Minibinder variants against a bacterial hemerythrin-like domain-containing protein

The starting design was a 94-residue minibinder that lay with its β-strands and neighbouring loops against the helices of the target, a bacterial hemerythrin-like domain-containing protein.

Target sequence: MNIFEALRISHVTQRALADNLILTQGDTAERASIFRSLRLELAAHAAAEERFFYVPLIAHDITQQPSRHGIAEHHQMDKLVEALQATDPRSPAWLAAARALHHKIHHHLEDEERSVFQLAGKVLGEDEKLSLARDYEGEFVTQRLKD

Starting design: MRRPVELLAQAFDARTGEPLTEPERLRVRDSRELLRALRRVIREVRRRFPGEYFFLGVKIPRDDPASELSKTVFTLDGIKVWVAAPRSLGLRIR

This is the structural model for those sequences.
């Protein structure tokens, strides 16, 4: 399994949780459970991806700007998660915030899979792709255990 | 006793990833000097751009495929710092 395959596993999970989140209604245990799962997935993925995908890519001219953009999008998602955490789940404003997060997640993942992966494939060696996958997975697990 | 390592430090807008500052040359002999220099850079960026969210990138000035680099990310004074610098600096963040 290379780094792109490892990242896509989390991307599938993020899309599914985000899609399910905006289908919930009211202050329910289901909504809280899905939001918690999404928040933890996003945090673990972003930390591991920044360390073992974006940091290696920043060293290369053609992937430096896309990596900075990805880091910036993680920051934007962090702010949207914080806004959602601070919003009353009984309020109509909660779903509006969840839809904003949903949109940002899909946009980020689509942009990354469409363009950044292609550029990264040109600069990362084949053995490096395998070792980054192992490092990403280890860091992902480490981040999940902090919860 | 050690020769200084030259690095470039640059702040990037956390909202867009675009450069907020021009690259600044740092000359440091170890991780202690690097962290001190980075704290100074953070203070200056905060003074010039009050209220802005940013992160720092730190790298060698020229690509050198023979260089063995430590690549890591950590938080310093509330700012994410991304480093690709020679292992000889002794960064122990991971």
């Amino acid at each position: 399994m290379n780094i792109f395959e490892a990242l896509r596993i989390s991307h599938v999970t993020q899309r599914a949780l985000a899609d399910n989140l905006i289908l919930t209604q009211g202050d329910t245990a289901e909504r809280a459970s899905i939001f918690r799962s999404l928040r933890l997935e996003l945090a673990a993925h972003a930390a591991a991806e920044e360390r073992f995908f974006y940091v290696p890519l920043i060293a290369h001219d053609i992937t430096q700007q896309p990596s900075r953009h990805g880091i910036a999008e993680h920051h934007q998602m962090d702010k949207l998660v914080e806004a959602l955490q601070a919003t009353d789940p009984r309020s109509p404003a909660w779903l509006a915030a969840a839809r904003a997060l949903h949109h940002k997640i899909h946009h980020h993942l689509e942009d990354e899979e469409r363009s950044v992966f292609q550029l990264a494939g040109k600069v990362l060696g084949e053995d490096e792709k395998l070792s980054l996958a192992r490092d990403y997975e280890g860091e992902f697990v480490t981040q999940r255990l902090k919860d | 006793m050690r020769r200084p390592v030259e690095l470039l430090a640059q702040a990037f807008d956390a909202r867009t990833g675009e450069p907020l500052t021009e690259p600044e040359r740092l000359r440091v002999r170890d991780s202690r000097e690097l962290l001190r220099a980075l704290r100074r850079v953070i203070r200056e960026v905060r003074r010039r751009f009050p209220g802005e969210y940013f992160f720092l990138g730190v790298k060698i000035p020229r690509d050198d495929p023979a260089s063995e680099l430590s690549k890591t990310v950590f938080t310093l004074d509330g700012i994410k710092v991304w480093v690709a610098a020679p292992r000889s600096l002794g960064l122990r963040i991971r």

Binder W82 sat among target E50, Y54, V55, I58 and I71, while binder K80 formed a salt bridge with target E50. Binder K71 and V73 rested on target V55, and binder F12 and F55 on target R68. Binder loops reached target Q65, H75, Q76 and K79.

All structures and changes in binding described here were predicted, and none was measured. Each round made substitutions in the template, meaning the best binder design so far, and was compared with it.

1. F55Y added a hydroxyl to a strand 3 ring that lay against target R68 and I71. The result was a predicted loss, and the starting design remained the template. The variant could not be placed reliably on the target, so contacts offered no explanation.

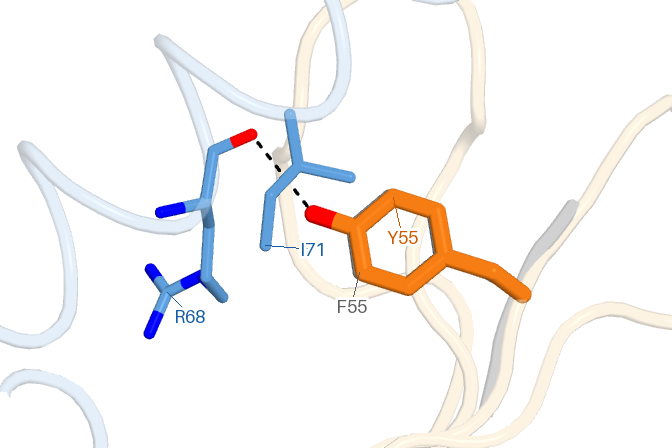
F55Y beside target R68 and I71, with the old side chain in gray, the new one in orange and target residues in blue. In every panel, a dashed line is a polar contact in that particular model; only those that persist from model to model count as bonds in the text.

2. D63A+T72H replaced a loop aspartate close to target D61 and a strand 4 threonine that grazed target V55. The pair gave a predicted gain and became the template. Binder A63 only brushed target A59, and binder H72 target R51 and V55, but binder K71 gained a backbone hydrogen bond to target R51 and contact with target F52. Relief of repulsion between the aspartates may have helped, though neither substitution was tried alone.

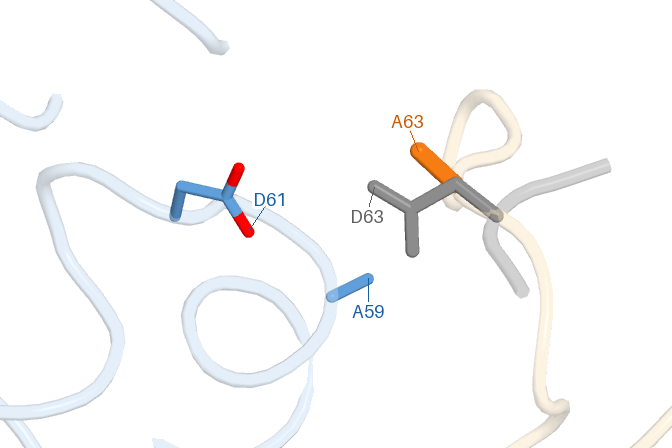
D63A with target A59 and D61.

3. F12Y+T16S altered the strand 1 ring on target R68 and a loop residue at the fringe of target H69 and A72. Predicted binding was essentially unchanged, and the template was kept. Both new residues made the same contacts as the old, which suggested room for conservative changes.

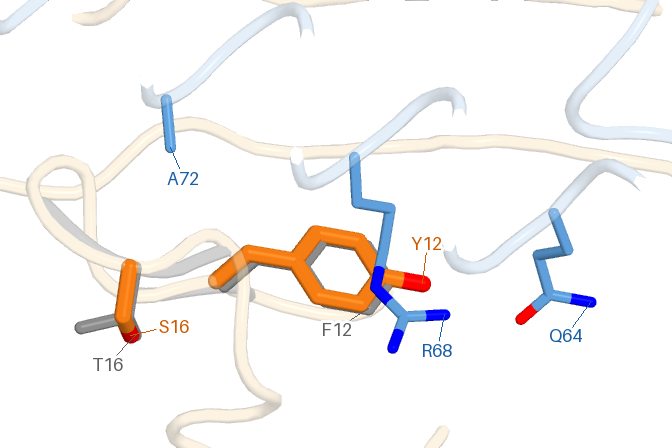
F12Y+T16S with target Q64, R68 and A72.

4. E18S+K71E changed a loop glutamate, by now only skimming target Q65, and the strand 4 lysine that had a backbone hydrogen bond to target R51 and lay along target F52, V55, P56 and L132. A large predicted loss followed, and the pair was dropped. No dependable binding mode emerged. Reversing the charge of so well-connected a lysine was the likelier cause, but its effect was not isolated.

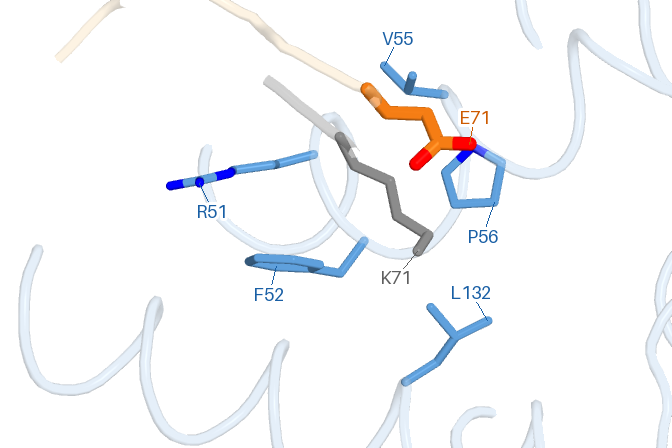
K71E with target R51, F52, V55, P56 and L132.

5. V73D put an acid in place of the strand 4 valine resting on target E50 and R51. The predicted loss was large, so the valine stayed. The modelled complex was uncertain, but a carboxylate here would probably be partly buried and repelled by target E50.

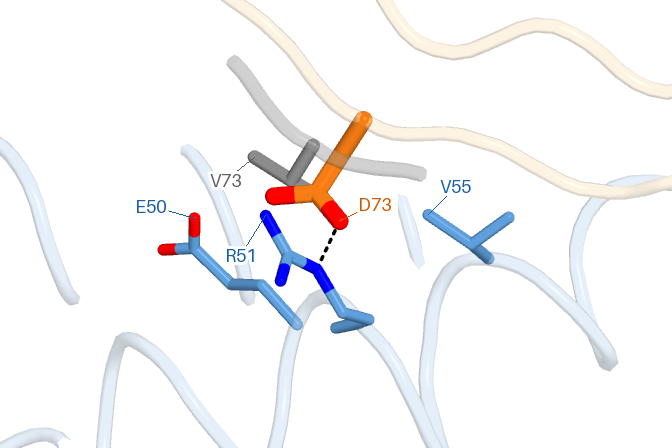
V73D with target E50, R51 and V55.

6. F12Q+K71E removed the ring from target R68 and again reversed the charge beside target F52, V55 and P56. This produced a large predicted loss and was set aside. The variant had no trustworthy placement. K71E was shared with round 4, which cast suspicion on it, although F12Q could also have contributed.

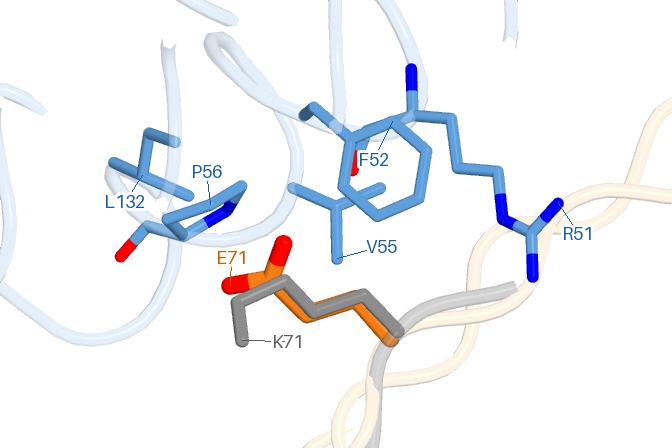
K71E, laid onto the template's pose, with target R51, F52, V55, P56 and L132.

7. F12R exchanged the ring on target R68 for an arginine. On its own it caused a large predicted loss, leaving the template as it was. New contacts could not be assigned with confidence. An aromatic ring can lie flat against an arginine, as phenylalanine and tyrosine presumably did, whereas a second positive charge would tend to repel it.

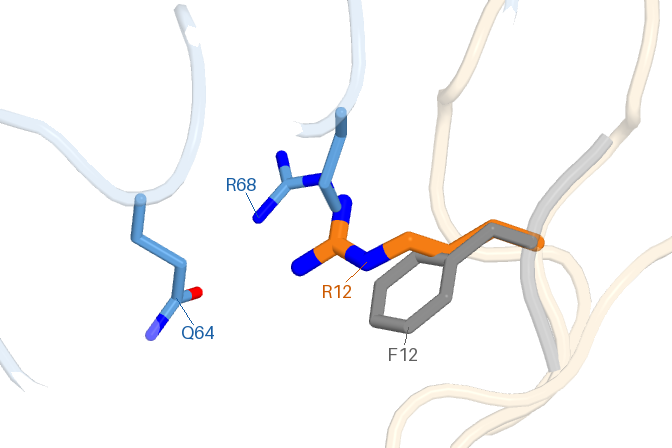
F12R, laid onto the template's pose, with target Q64 and R68.

8. R15Q neutralised a loop residue joined to target Q76 by a backbone hydrogen bond. The prediction hardly moved, and arginine was retained. Glutamine kept the bond, as expected if that contact depended little on the binder's side chain.

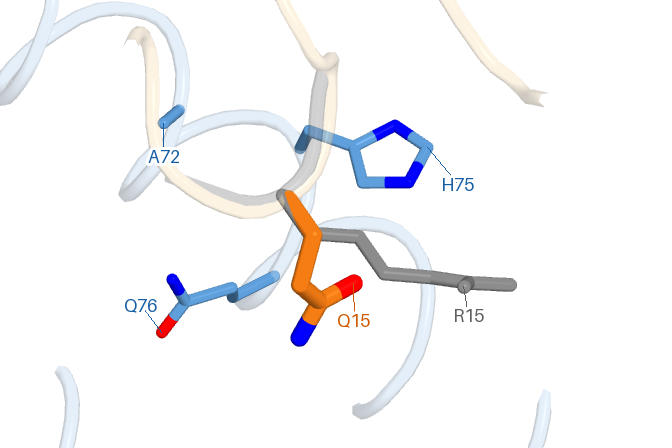
R15Q with target A72, H75 and Q76.

9. Y53E replaced a loop tyrosine that had touched target H75 and K79 at the start but had no consistent contact in the template. It brought a predicted gain and was carried forward. The glutamate formed a hydrogen bond to target H75 and a salt bridge with target K79, while binder P65 met target H60. Giving the target lysine an opposite charge was the likely benefit.

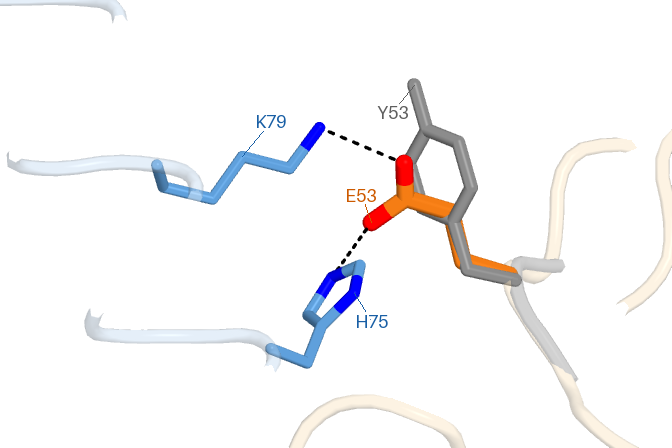
Y53E with target H75 and K79.

10. E53S+W82R removed that glutamate from target H75 and K79, along with the strand 5 tryptophan lying on target V55, I58, R68 and I71. Predicted binding came out about level, and neither was adopted. The serine found no lasting partner. The arginine kept contact with target V55 and I71 and formed a salt bridge with target E50, while binder K80 lost its own. A benefit from W82R may have offset a cost from E53S, but the two could not be separated.

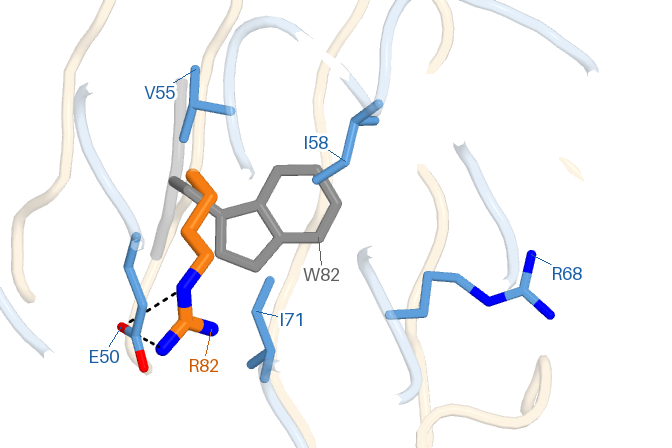
W82R with target E50, V55, I58, R68 and I71.

11. F55Y was tried on the newer template, where the ring still met target R68 and I71. There was no clear predicted change, and phenylalanine stayed. The tyrosine hydrogen-bonded to the backbone of target R68 and remained on target I71, which binder W82 no longer touched. Taken with round 1, this suggested that tolerance of the hydroxyl depended on the rest of the binder.

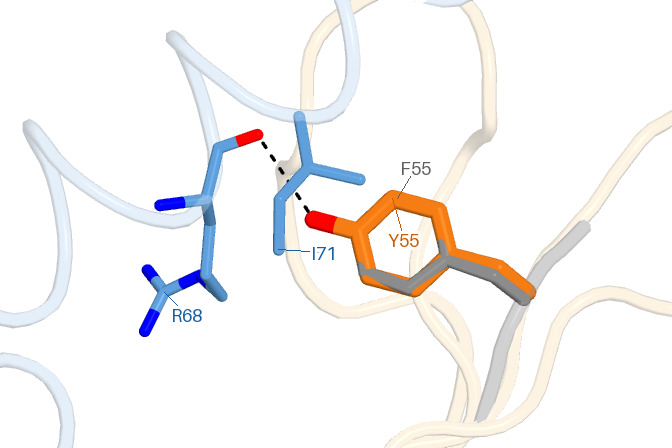
F55Y with target R68 and I71.

12. V73H placed a larger, polar ring where valine contacted target E50 and R51. It registered as a predicted loss and was discarded. The histidine kept both contacts, reached target A47 and hydrogen-bonded to target E50. The added contacts did not explain the result; as with aspartate, burying a polar group may have been costly.

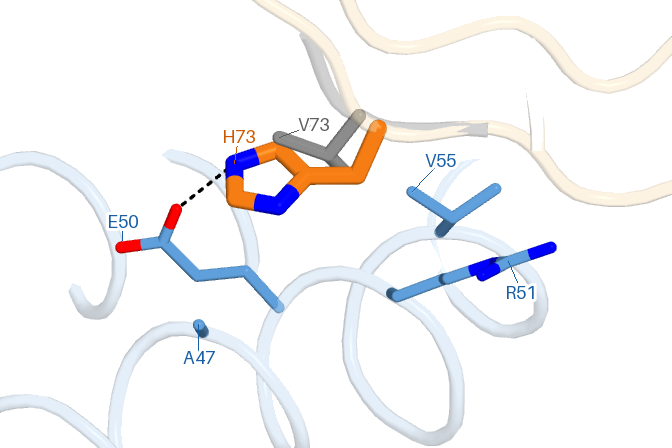
V73H with target A47, E50, R51 and V55.

13. W82Y swapped the tryptophan on target V55, I58, R68 and I71 for a smaller aromatic residue. A predicted gain made this the new template. The tyrosine stayed on target V55 and I71 and both touched and hydrogen-bonded to target E50, while binder P19 settled against target R68. A ring with a polar tip seemed to suit a hydrophobic patch bordered by an acid.

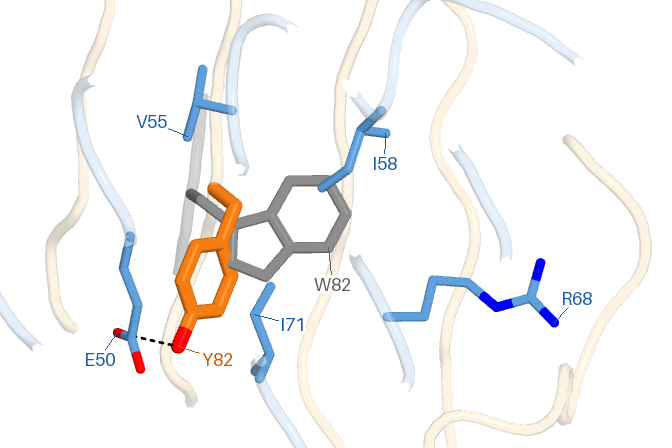
W82Y with target E50, V55, I58, R68 and I71.

14. F12Y+R15D added a hydroxyl to the ring on target R68 and reversed the charge of the loop residue bonded to target Q76. The predicted effect was neutral, and the template stood. Both contacts survived, and the aspartate added a salt bridge with target K79. That bridge may have added little because binder E53 already offered the lysine a partner.

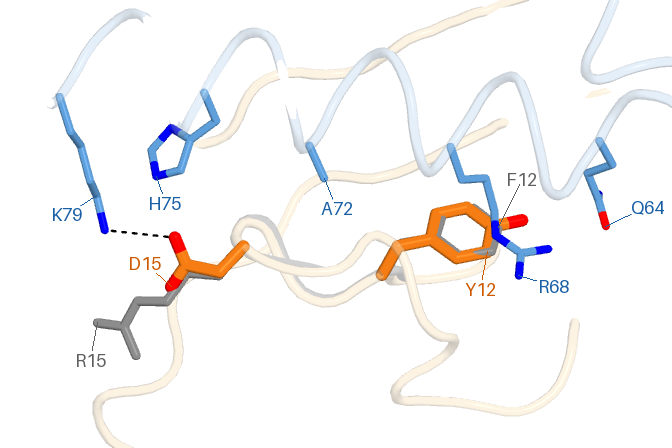
F12Y+R15D with target Q64, R68, A72, H75 and K79.

15. K71I+K80A removed two lysines, the first lying along target F52, V55, P56 and L132 and the second paired with target E50. Together they led to a large predicted loss, so both lysines were kept. The isoleucine preserved the backbone hydrogen bond to target R51 but leaned only on target R51 and V55, and the alanine made no stable contact. The shorter reach, the missing salt bridge or both could have been responsible.

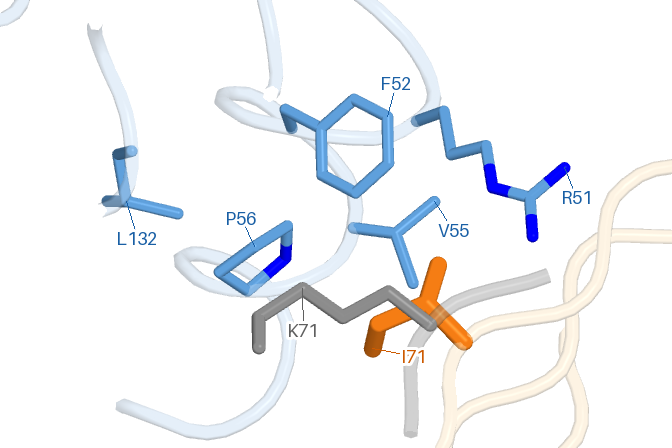
K71I with target R51, F52, V55, P56 and L132.

16. R94T shortened the binder's C-terminal residue, which made only glancing contact with target R51. Neither a gain nor a loss was predicted, and it was not taken up. The threonine had no regular contact with the target, consistent with a peripheral position.

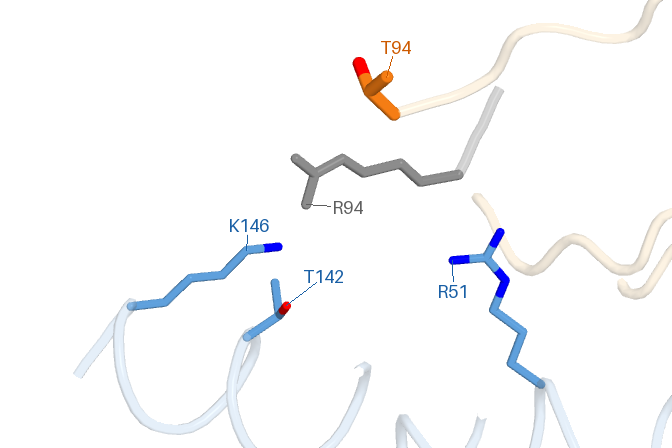
R94T with target R51, T142 and K146.

17. I60P+D64S changed two loop residues, neither in sustained contact with the target. The outcome was a predicted gain, and both entered the template. The proline just reached target A59, and the serine made a backbone hydrogen bond to target H60. Nearby, binder K59 met target A59 and binder S67 hydrogen-bonded to target E128. The loop may have taken a better-fitting shape, though neither substitution could be credited alone.

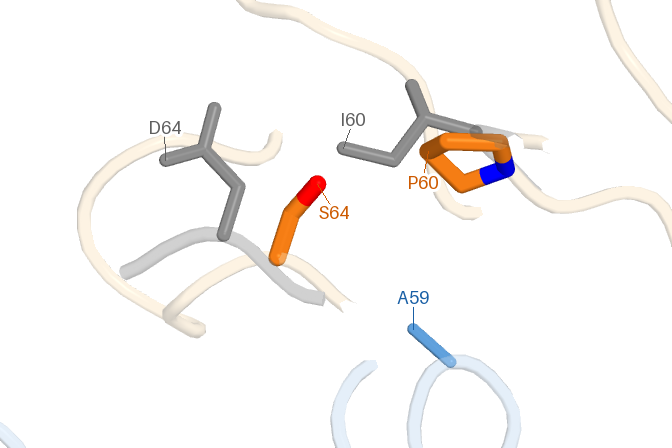
I60P+D64S with target A59.

The best design overall came from round 17 and carried Y53E+I60P+D63A+D64S+T72H+W82Y. It showed a large predicted gain over the start, with a confidently modelled interface.

Final design: MRRPVELLAQAFDARTGEPLTEPERLRVRDSRELLRALRRVIREVRRRFPGEEFFLGVKPPRASPASELSKHVFTLDGIKVYVAAPRSLGLRIR

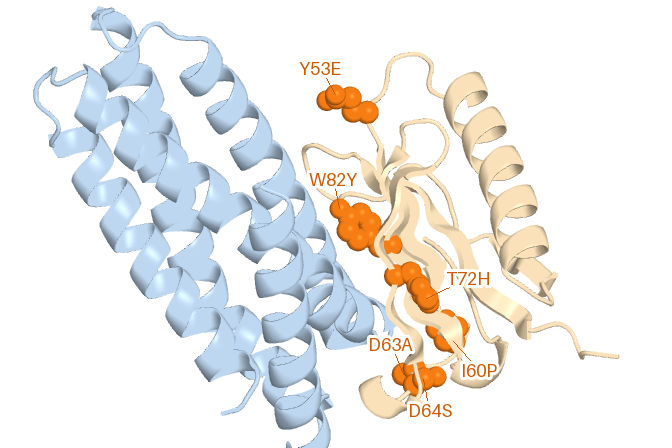
The final complex, with the target in pale blue, the binder in pale orange and side chains that differ from the start as orange spheres.

On the binder's strands, the predictions favored an aromatic ring at position 12 against target R68, phenylalanine at 55 on target R68 and I71, and small, nonpolar valine at 73 beside target R51. At 82 they favored tyrosine, which linked the hydrophobic patch at target V55 and I71 to target E50. They also supported keeping binder K71 along target F52, V55 and P56 and binder K80 by target E50, although neither was changed alone.

In the binder's loops, the predictions favored an acid at 53 facing target H75 and K79, and a less acidic stretch from 60 to 67 near target H60, D61 and E128, the latter on evidence from paired substitutions only. Binder positions 15 and 94 tolerated the changes tried. The predictions argued against arginine at 12 and aspartate or histidine at 73, and against assuming that an extra hydrogen bond or salt bridge would help.